Mutations in a minibinder against a DUF6968 protein

The binder covers a surface of strands, loops and a helical face, where hydrophobic side chains lie among charged ones. This surface belongs to a DUF6968 domain-containing protein from Pseudonocardiaceae. All structures and binding outcomes here are computed, with no measured affinity behind them.

Target sequence: MDEHFPTEVVASRKLVGPNGPITVSIGRPRPFDETDPEGDHHCPVRIEGLEEDPVDLSVAGVDSLQALILALGAIGDRVGSARQDLSFLGRPELGLLASQRVSPESTVLSVRMSTA

Starting binder, 76 residues: MTIEELRRGPWTTKEFLRRFFELWREAVEEYERNRGDEEAREEALRKIHELLKALKEFARKNGLNPGPYTYRELLD

Backbone model:
């Protein structure tokens, strides 16, 4: 992480793509309003190596858990939208969340992970 | 259109969501393109927070649960 990232990185994953390594980083969620620590939160995300410039997002949620879950979904959705042949540990299963809206009020986030 | 106009309404659910996503996409793009500009990113975050509050208010007024919208909604 050569450039400023808003909070400490709490998790990351390295992927391999046709143009070299890709690094996905997710930071600690924090409240929008520091005087309201139980309020709405946002969760920073950075994806390096997927596009010419790093992708920086901060994903909002009504609390820290929702922000974190939605940030994981954003990672998977952004990586998937690039439609590149990517691998994780030599396998095509990237272990990232994929979102699917199942009704006007409901979304499913799912992950498929390699058992080998 | 402004976030204040969005909050005033009245809107059908379809009208509200269309306008909400237009503003939300804009704010997300402001955040993304302003890497290294802390002041510009704080402004984008303020807009994102105001949009979340508008969504919760609309849902409450219409007897709905405030649904989280994922990043995938910006891709579709």
């Amino acid at each position: 992480m050569d450039e400023h990232f808003p909070t400490e990185v709490v998790a990351s994953r390295k992927l391999v793509g046709p143009n070299g390594p890709i690094t996905v980083s997710i930071g600690r969620p924090r409240p929008f309003d520091e005087t309201d620590p139980e309020g709405d939160h946002h969760c920073p995300v950075r994806i390096e190596g997927l596009e010419e410039d790093p992708v920086d997002l901060s994903v909002a949620g009504v609390d820290s858990l929702q922000a974190l879950i939605l940030a994981l979904g954003a990672i998977g959705d952004r990586v998937g939208s690039a439609r590149q042949d990517l691998s994780f540990l030599g396998r095509p299963e990237l272990g990232l969340l994929a979102s699917q809206r199942v009704s006007p009020e409901s979304t499913v986030l799912s992950v498929r992970m390699s058992t080998a | 259109m402004t976030i204040e106009e969005l909050r005033r309404g009245p809107w059908t659910t379809k009208e509200f969501l269309r306008r909400f996503f237009e503003l939300w996409r804009e704010a997300v793009e402001e955040y993304e393109r302003n890497r290294g500009d802390e002041e510009a990113r704080e402004e984008a975050l303020r807009k994102i927070h105001e949009l979340l509050k508008a969504l919760k208010e609309f849902a409450r007024k219409n007897g709905l649960n405030p649904g989280p919208y994922t990043y995938r909604e910006l891709l579709d």

Mutant 1. L45F and L64F enlarge two binder leucines: Leu45 in helix 3 packs against target Phe32 and His42, while Leu64, in a loop, grazes target Glu105. The pair is predicted to impair binding relative to the starting design. Phe45 keeps both partners, Phe64 makes no lasting contact, and binder Ile48 loses target Phe32. The larger ring at 45 may crowd Ile48, although neither mutation is isolated.

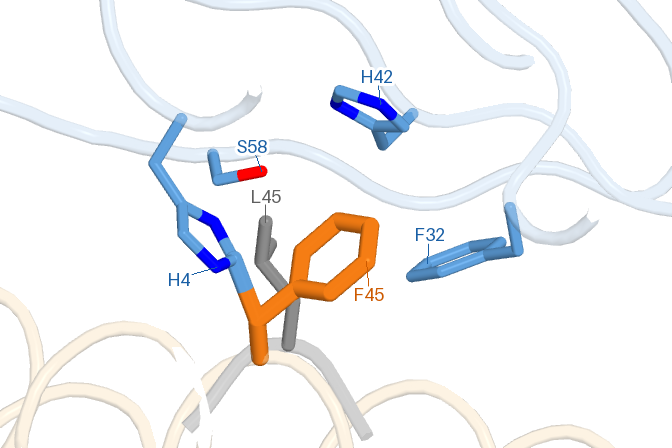
L45F beside target Phe32 and His42, with the old side chain gray, the new one orange and target residues blue. Here and below, any dashes link polar atoms that lie close in one sampled model; the discussion ignores those that don't recur across predictions.

Mutant 2. R41E reverses the charge of a helix 3 residue salt-bridged to target Asp56, and Y69E replaces a helix 4 ring lying against target Arg101. Predicted affinity falls sharply, and no reliable pose emerges. Repulsion between Glu41 and Asp56 is plausible, but lost ring packing could also contribute.

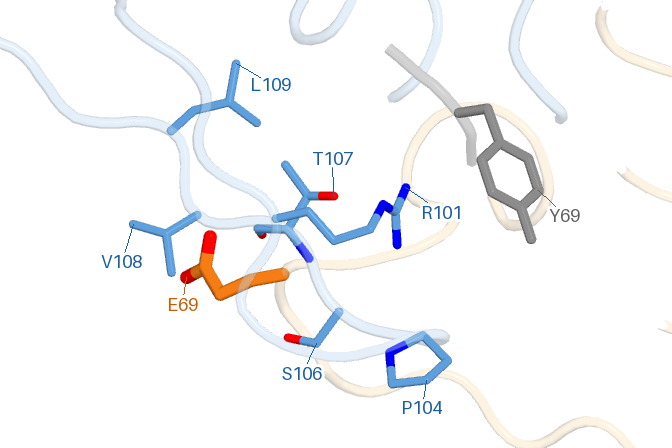
Y69E overlaid on the earlier pose, near target Arg101, Thr107 and Leu109.

Mutant 3. Y31F removes the hydroxyl from a helix 2 ring resting on target Asp56, Leu57 and Ser58. The mutant is predicted to bind more tightly and becomes the running best. Phe31 keeps those contacts and adds target Phe5, while binder Arg35 gains a salt bridge to target Asp2. A fully nonpolar ring probably sits more comfortably against Phe5.

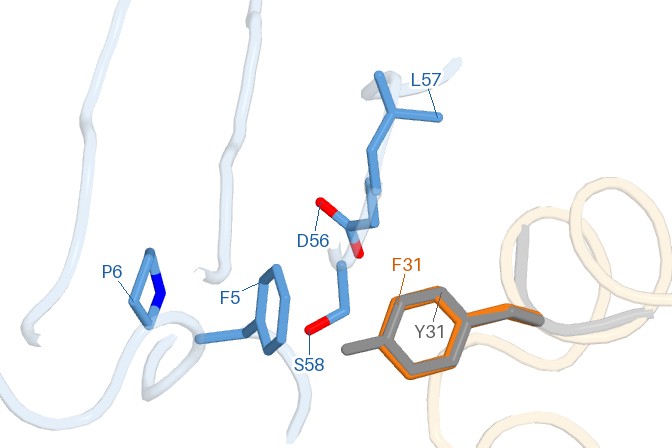
Y31F with target Phe5, Asp56, Leu57 and Ser58.

Mutant 4. L45V shortens the leucine on target Phe32 and His42, and K56A removes a helix 3 salt bridge to target Asp40. The mutant underperforms badly in silico, with no dependable placement. Lost packing, lost charge pairing or both could be responsible.

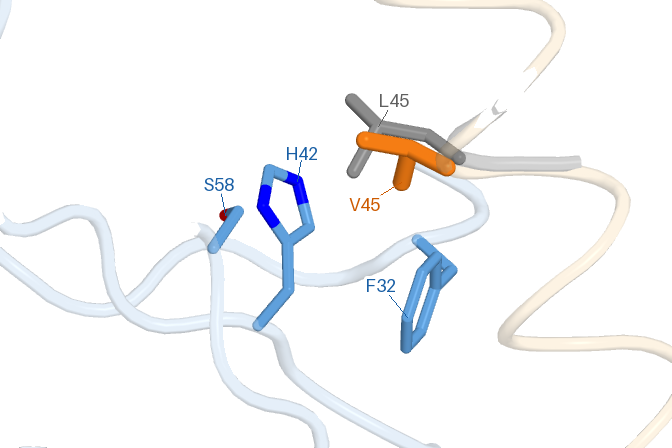
L45V overlaid on the earlier pose, near target Phe32, His42 and Ser58.

Mutant 5. H49V replaces a helix 3 histidine that touches target Phe32 and Asp40 and hydrogen-bonds to the latter. Predicted affinity drops steeply, and the pose becomes uncertain. Valine can supply neither the flat ring nor the hydrogen bond, which may explain the loss.

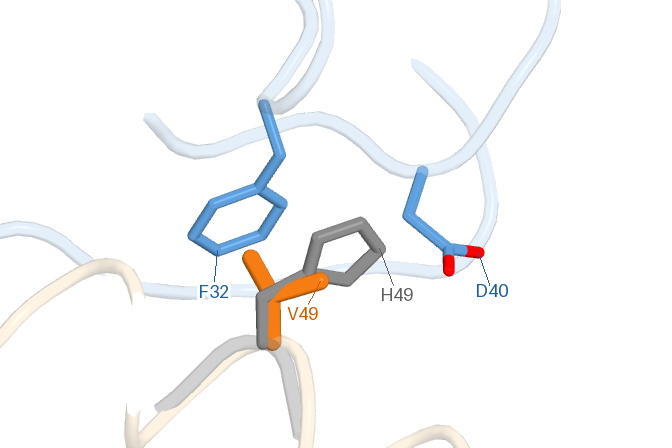
H49V overlaid on the earlier pose, with target Phe32 and Asp40.

Mutant 6. H49K puts a flexible, positive side chain in place of the same histidine, beside target Phe32 and Asp40. It is far inferior to the running best by the score, and its placement is unresolved. Lysine could in principle pair with Asp40, so the site seems to need histidine's shape and bonding geometry more than a positive charge.

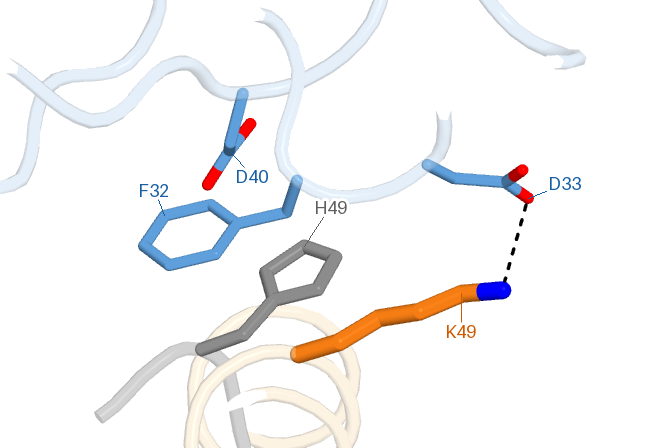
H49K with target Phe32, Asp33 and Asp40.

Mutant 7. E32R reverses a helix 2 charge that pairs with target Arg78 and lies near target Glu51. E73D shortens a helix 4 residue salt-bridged to target Arg101. Together they are predicted to impair binding severely, leaving no credible pose. Arg32 may repel Arg78 and Asp73 may fall short of Arg101, but the effects cannot be separated.

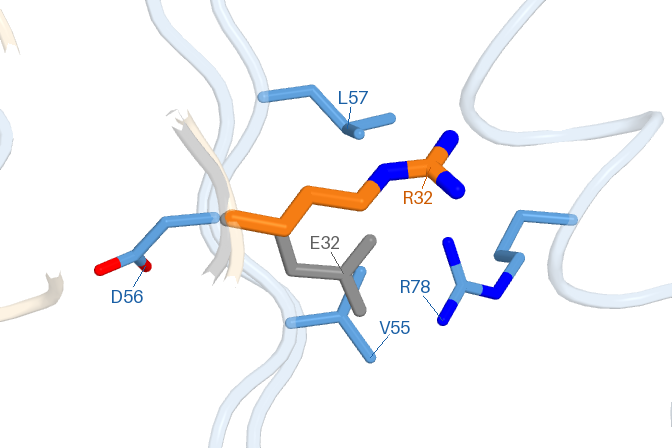
E32R overlaid on the earlier pose, near target Leu57 and Arg78.

Mutant 8. E32D shortens the binder's partner for target Arg78, while L45I moves the branch point of the side chain on target Phe32 and His42. The mutant is predicted to bind much more weakly and has no settled pose. Both mutations preserve chemical class, suggesting that reach or shape matters at one or both positions.

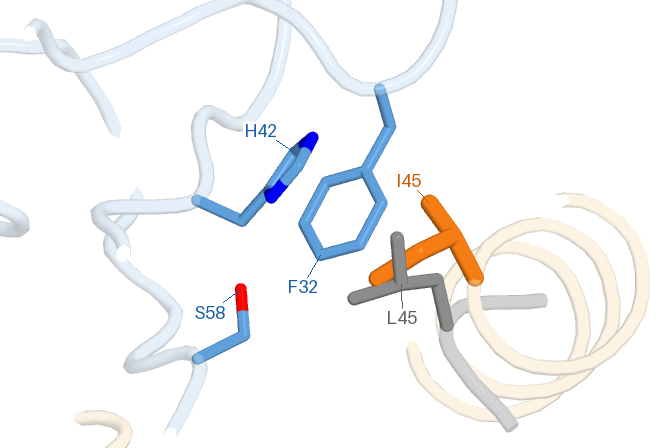
L45I with target Phe32, His42 and Ser58.

Mutant 9. L45A alone trims the leucine on target Phe32 and His42 to a methyl group. Predicted affinity falls heavily, and no trustworthy complex forms in the model. Alanine probably leaves a gap against the two rings.

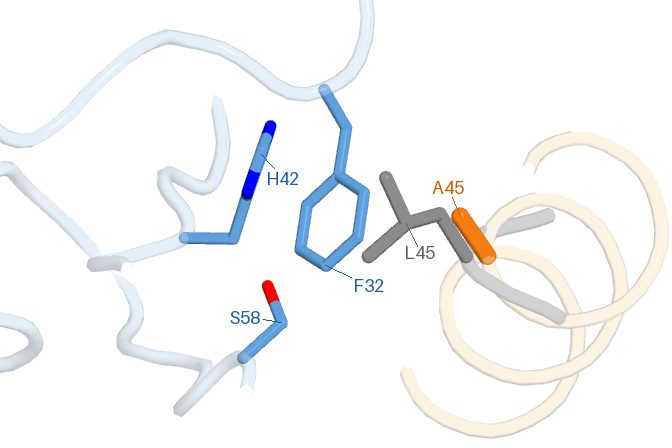
L45A with target Phe32, His42 and Ser58.

Mutant 10. L45V, now without K56A, places a short, branched side chain where leucine meets target Phe32 and His42. It underperforms the running best by a wide margin in silico, with no reliable pose. This mutation therefore suffices to explain mutant 4, leaving the value of binder Lys56 open. Every mutant lacking Leu45 has lost ground, consistent with a site fitted to leucine's length and shape.

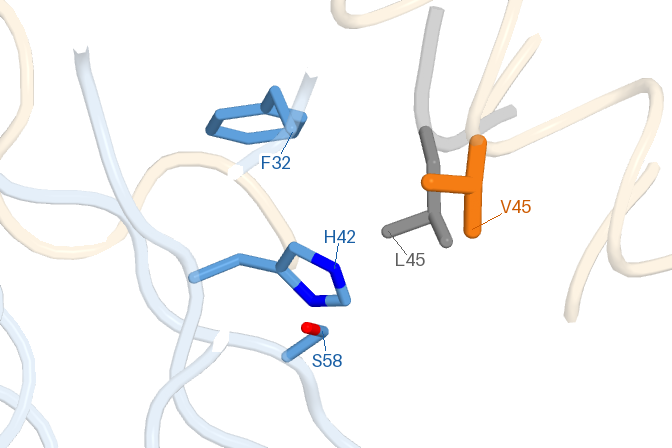
L45V with target Phe32, His42 and Ser58.

Mutant 11. R35M and R41V remove two positive charges from the binder. Arg35, in a loop, touches target Asp53 and Pro54 and pairs with Asp2, despite the nearby target Arg46; Arg41 pairs with target Asp56. Binding is predicted to be far weaker, and the placement is uncertain. This acidic patch probably needs at least one of the arginines.

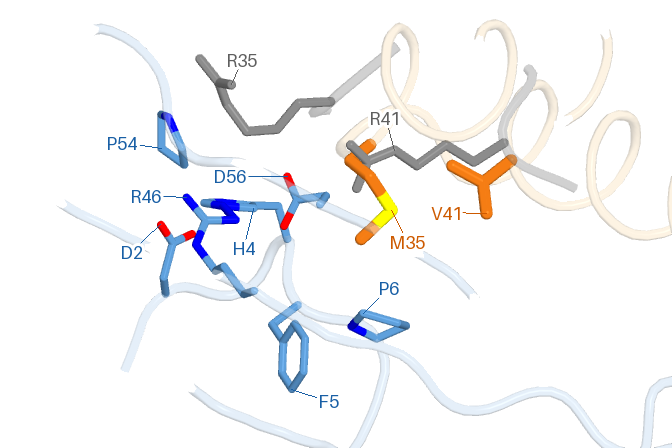
R35M and R41V near target Asp2, Arg46, Pro54 and Asp56.

Mutant 12. T70L and Y71H alter neighbors in helix 4. Thr70 hydrogen-bonds to target Ser99, while Tyr71 lies against target Leu57, Ala74 and Arg78, hydrogen-bonding to the last. The pair is predicted to improve binding and joins Y31F in the running best. The pose shifts: His71 meets target Leu70 and Thr107, and the binder's new Leu70 only brushes target Val62, Gln66 and Leu70. Binder Leu74 settles onto target Gly73 and Ala74, and binder Glu73 loses its salt bridge to target Arg101. The new packing may outweigh the lost polar bonds, though neither mutation can be credited alone.

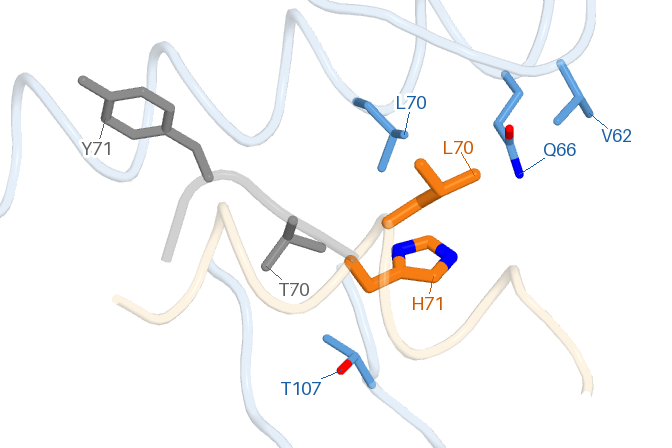
T70L and Y71H, with the old binder overlaid on the new pose, near target Val62, Gln66, Leu70 and Thr107.

Mutant 13. F31I removes the ring on target Phe5, Asp56, Leu57 and Ser58, while L74F enlarges the helix 4 residue on target Gly73 and Ala74. The result is greatly inferior by the score and lacks a convincing pose. Isoleucine may cover the strand poorly, or phenylalanine may be too bulky against the target helix.

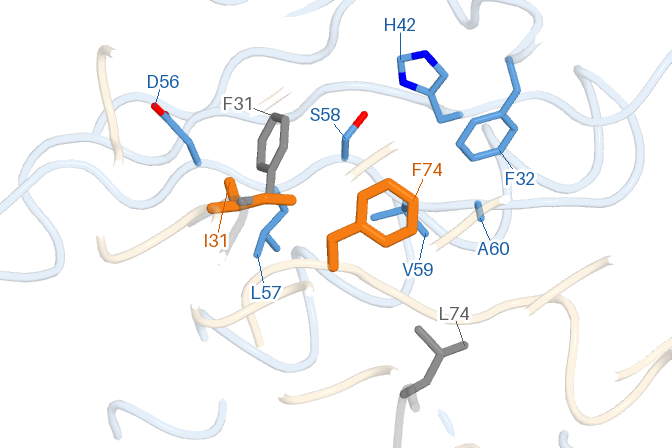
F31I and L74F overlaid on the earlier pose, near target Asp56, Leu57, Ser58 and Val59.

Mutant 14. E73Q neutralizes a binder glutamate that now only skims target Asp77, and L74H makes the residue on target Gly73 and Ala74 polar. Predicted affinity falls. Gln73 touches target Val59 and hydrogen-bonds to the Ala60 backbone, while His74 meets Val59 and Ala74 but not Gly73. Binder Phe31 and Arg35 lose target Phe5 and Asp2, respectively, so a local change may be unsettling the wider interface.

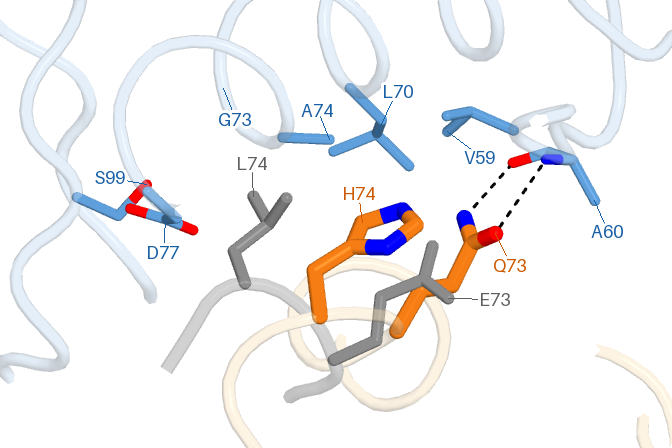
E73Q and L74H near target Val59, Ala60, Gly73, Ala74 and Asp77.

Mutant 15. L52V shortens a helix 3 residue lying against target Asp40. The mutant is predicted to bind more weakly. Val52 still reaches Asp40, but binder Leu74 loses target Gly73 and Ala74, and binder Leu75 loses target Ser99. The longer leucine may help position helix 4 indirectly.

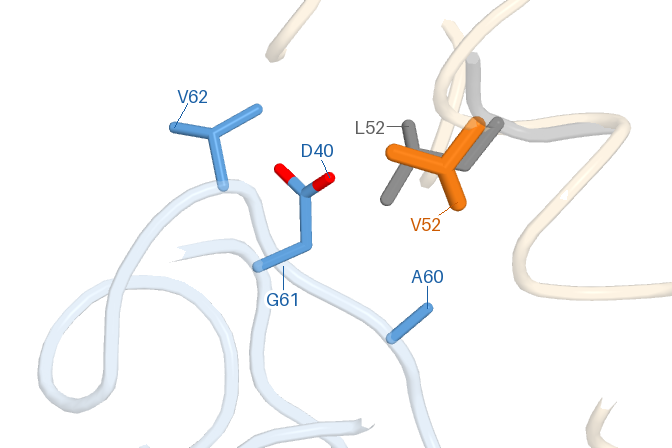
L52V with target Asp40, Ala60, Gly61 and Val62.

Mutant 16. E73Q alone removes the binder charge that lightly touches target Asp77. Predicted affinity is essentially unchanged, and the running best stands. Gln73 again bonds to the target Ala60 backbone, a gain perhaps offset as binder Leu74 and Leu75 lose target Ala74 and Ser99. This points to L74H as the likely liability in mutant 14.

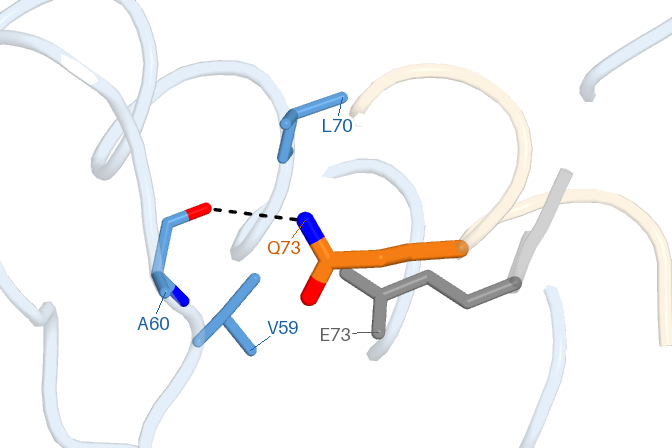
E73Q with target Val59, Ala60 and Leu70.

The best design overall is mutant 12, carrying Y31F, T70L and Y71H. Its modelled interface is confident, and it is predicted to bind far more tightly than the starting design.

Final binder: MTIEELRRGPWTTKEFLRRFFELWREAVEEFERNRGDEEAREEALRKIHELLKALKEFARKNGLNPGPYLHRELLD

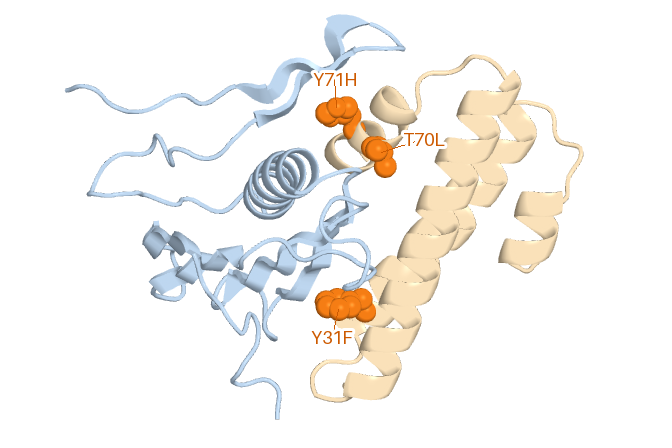
The final complex, with the target pale blue, the binder pale orange and side chains that differ from the start as orange spheres.

The predictions favor a binder with Phe31 spanning target Phe5 and the Asp56–Ser58 strand, Leu45 against target Phe32 and His42, and His49 linking target Phe32 and Asp40. Leucine is preferred to valine at binder position 52. In helix 4, they favor Leu70 with His71, and probably Leu74 on the target's small Gly73 and Ala74, while position 73 accepts glutamate or glutamine.

The binder's salt bridges also appear worth keeping, although the evidence comes only from double mutants: Arg35 and Arg41 pair with target Asp2 and Asp56, and Glu32 with target Arg78. The predictions argue against shrinking or reshaping Leu45, replacing His49 with valine or lysine, and, less directly, reversing these charges or placing a ring at binder position 74.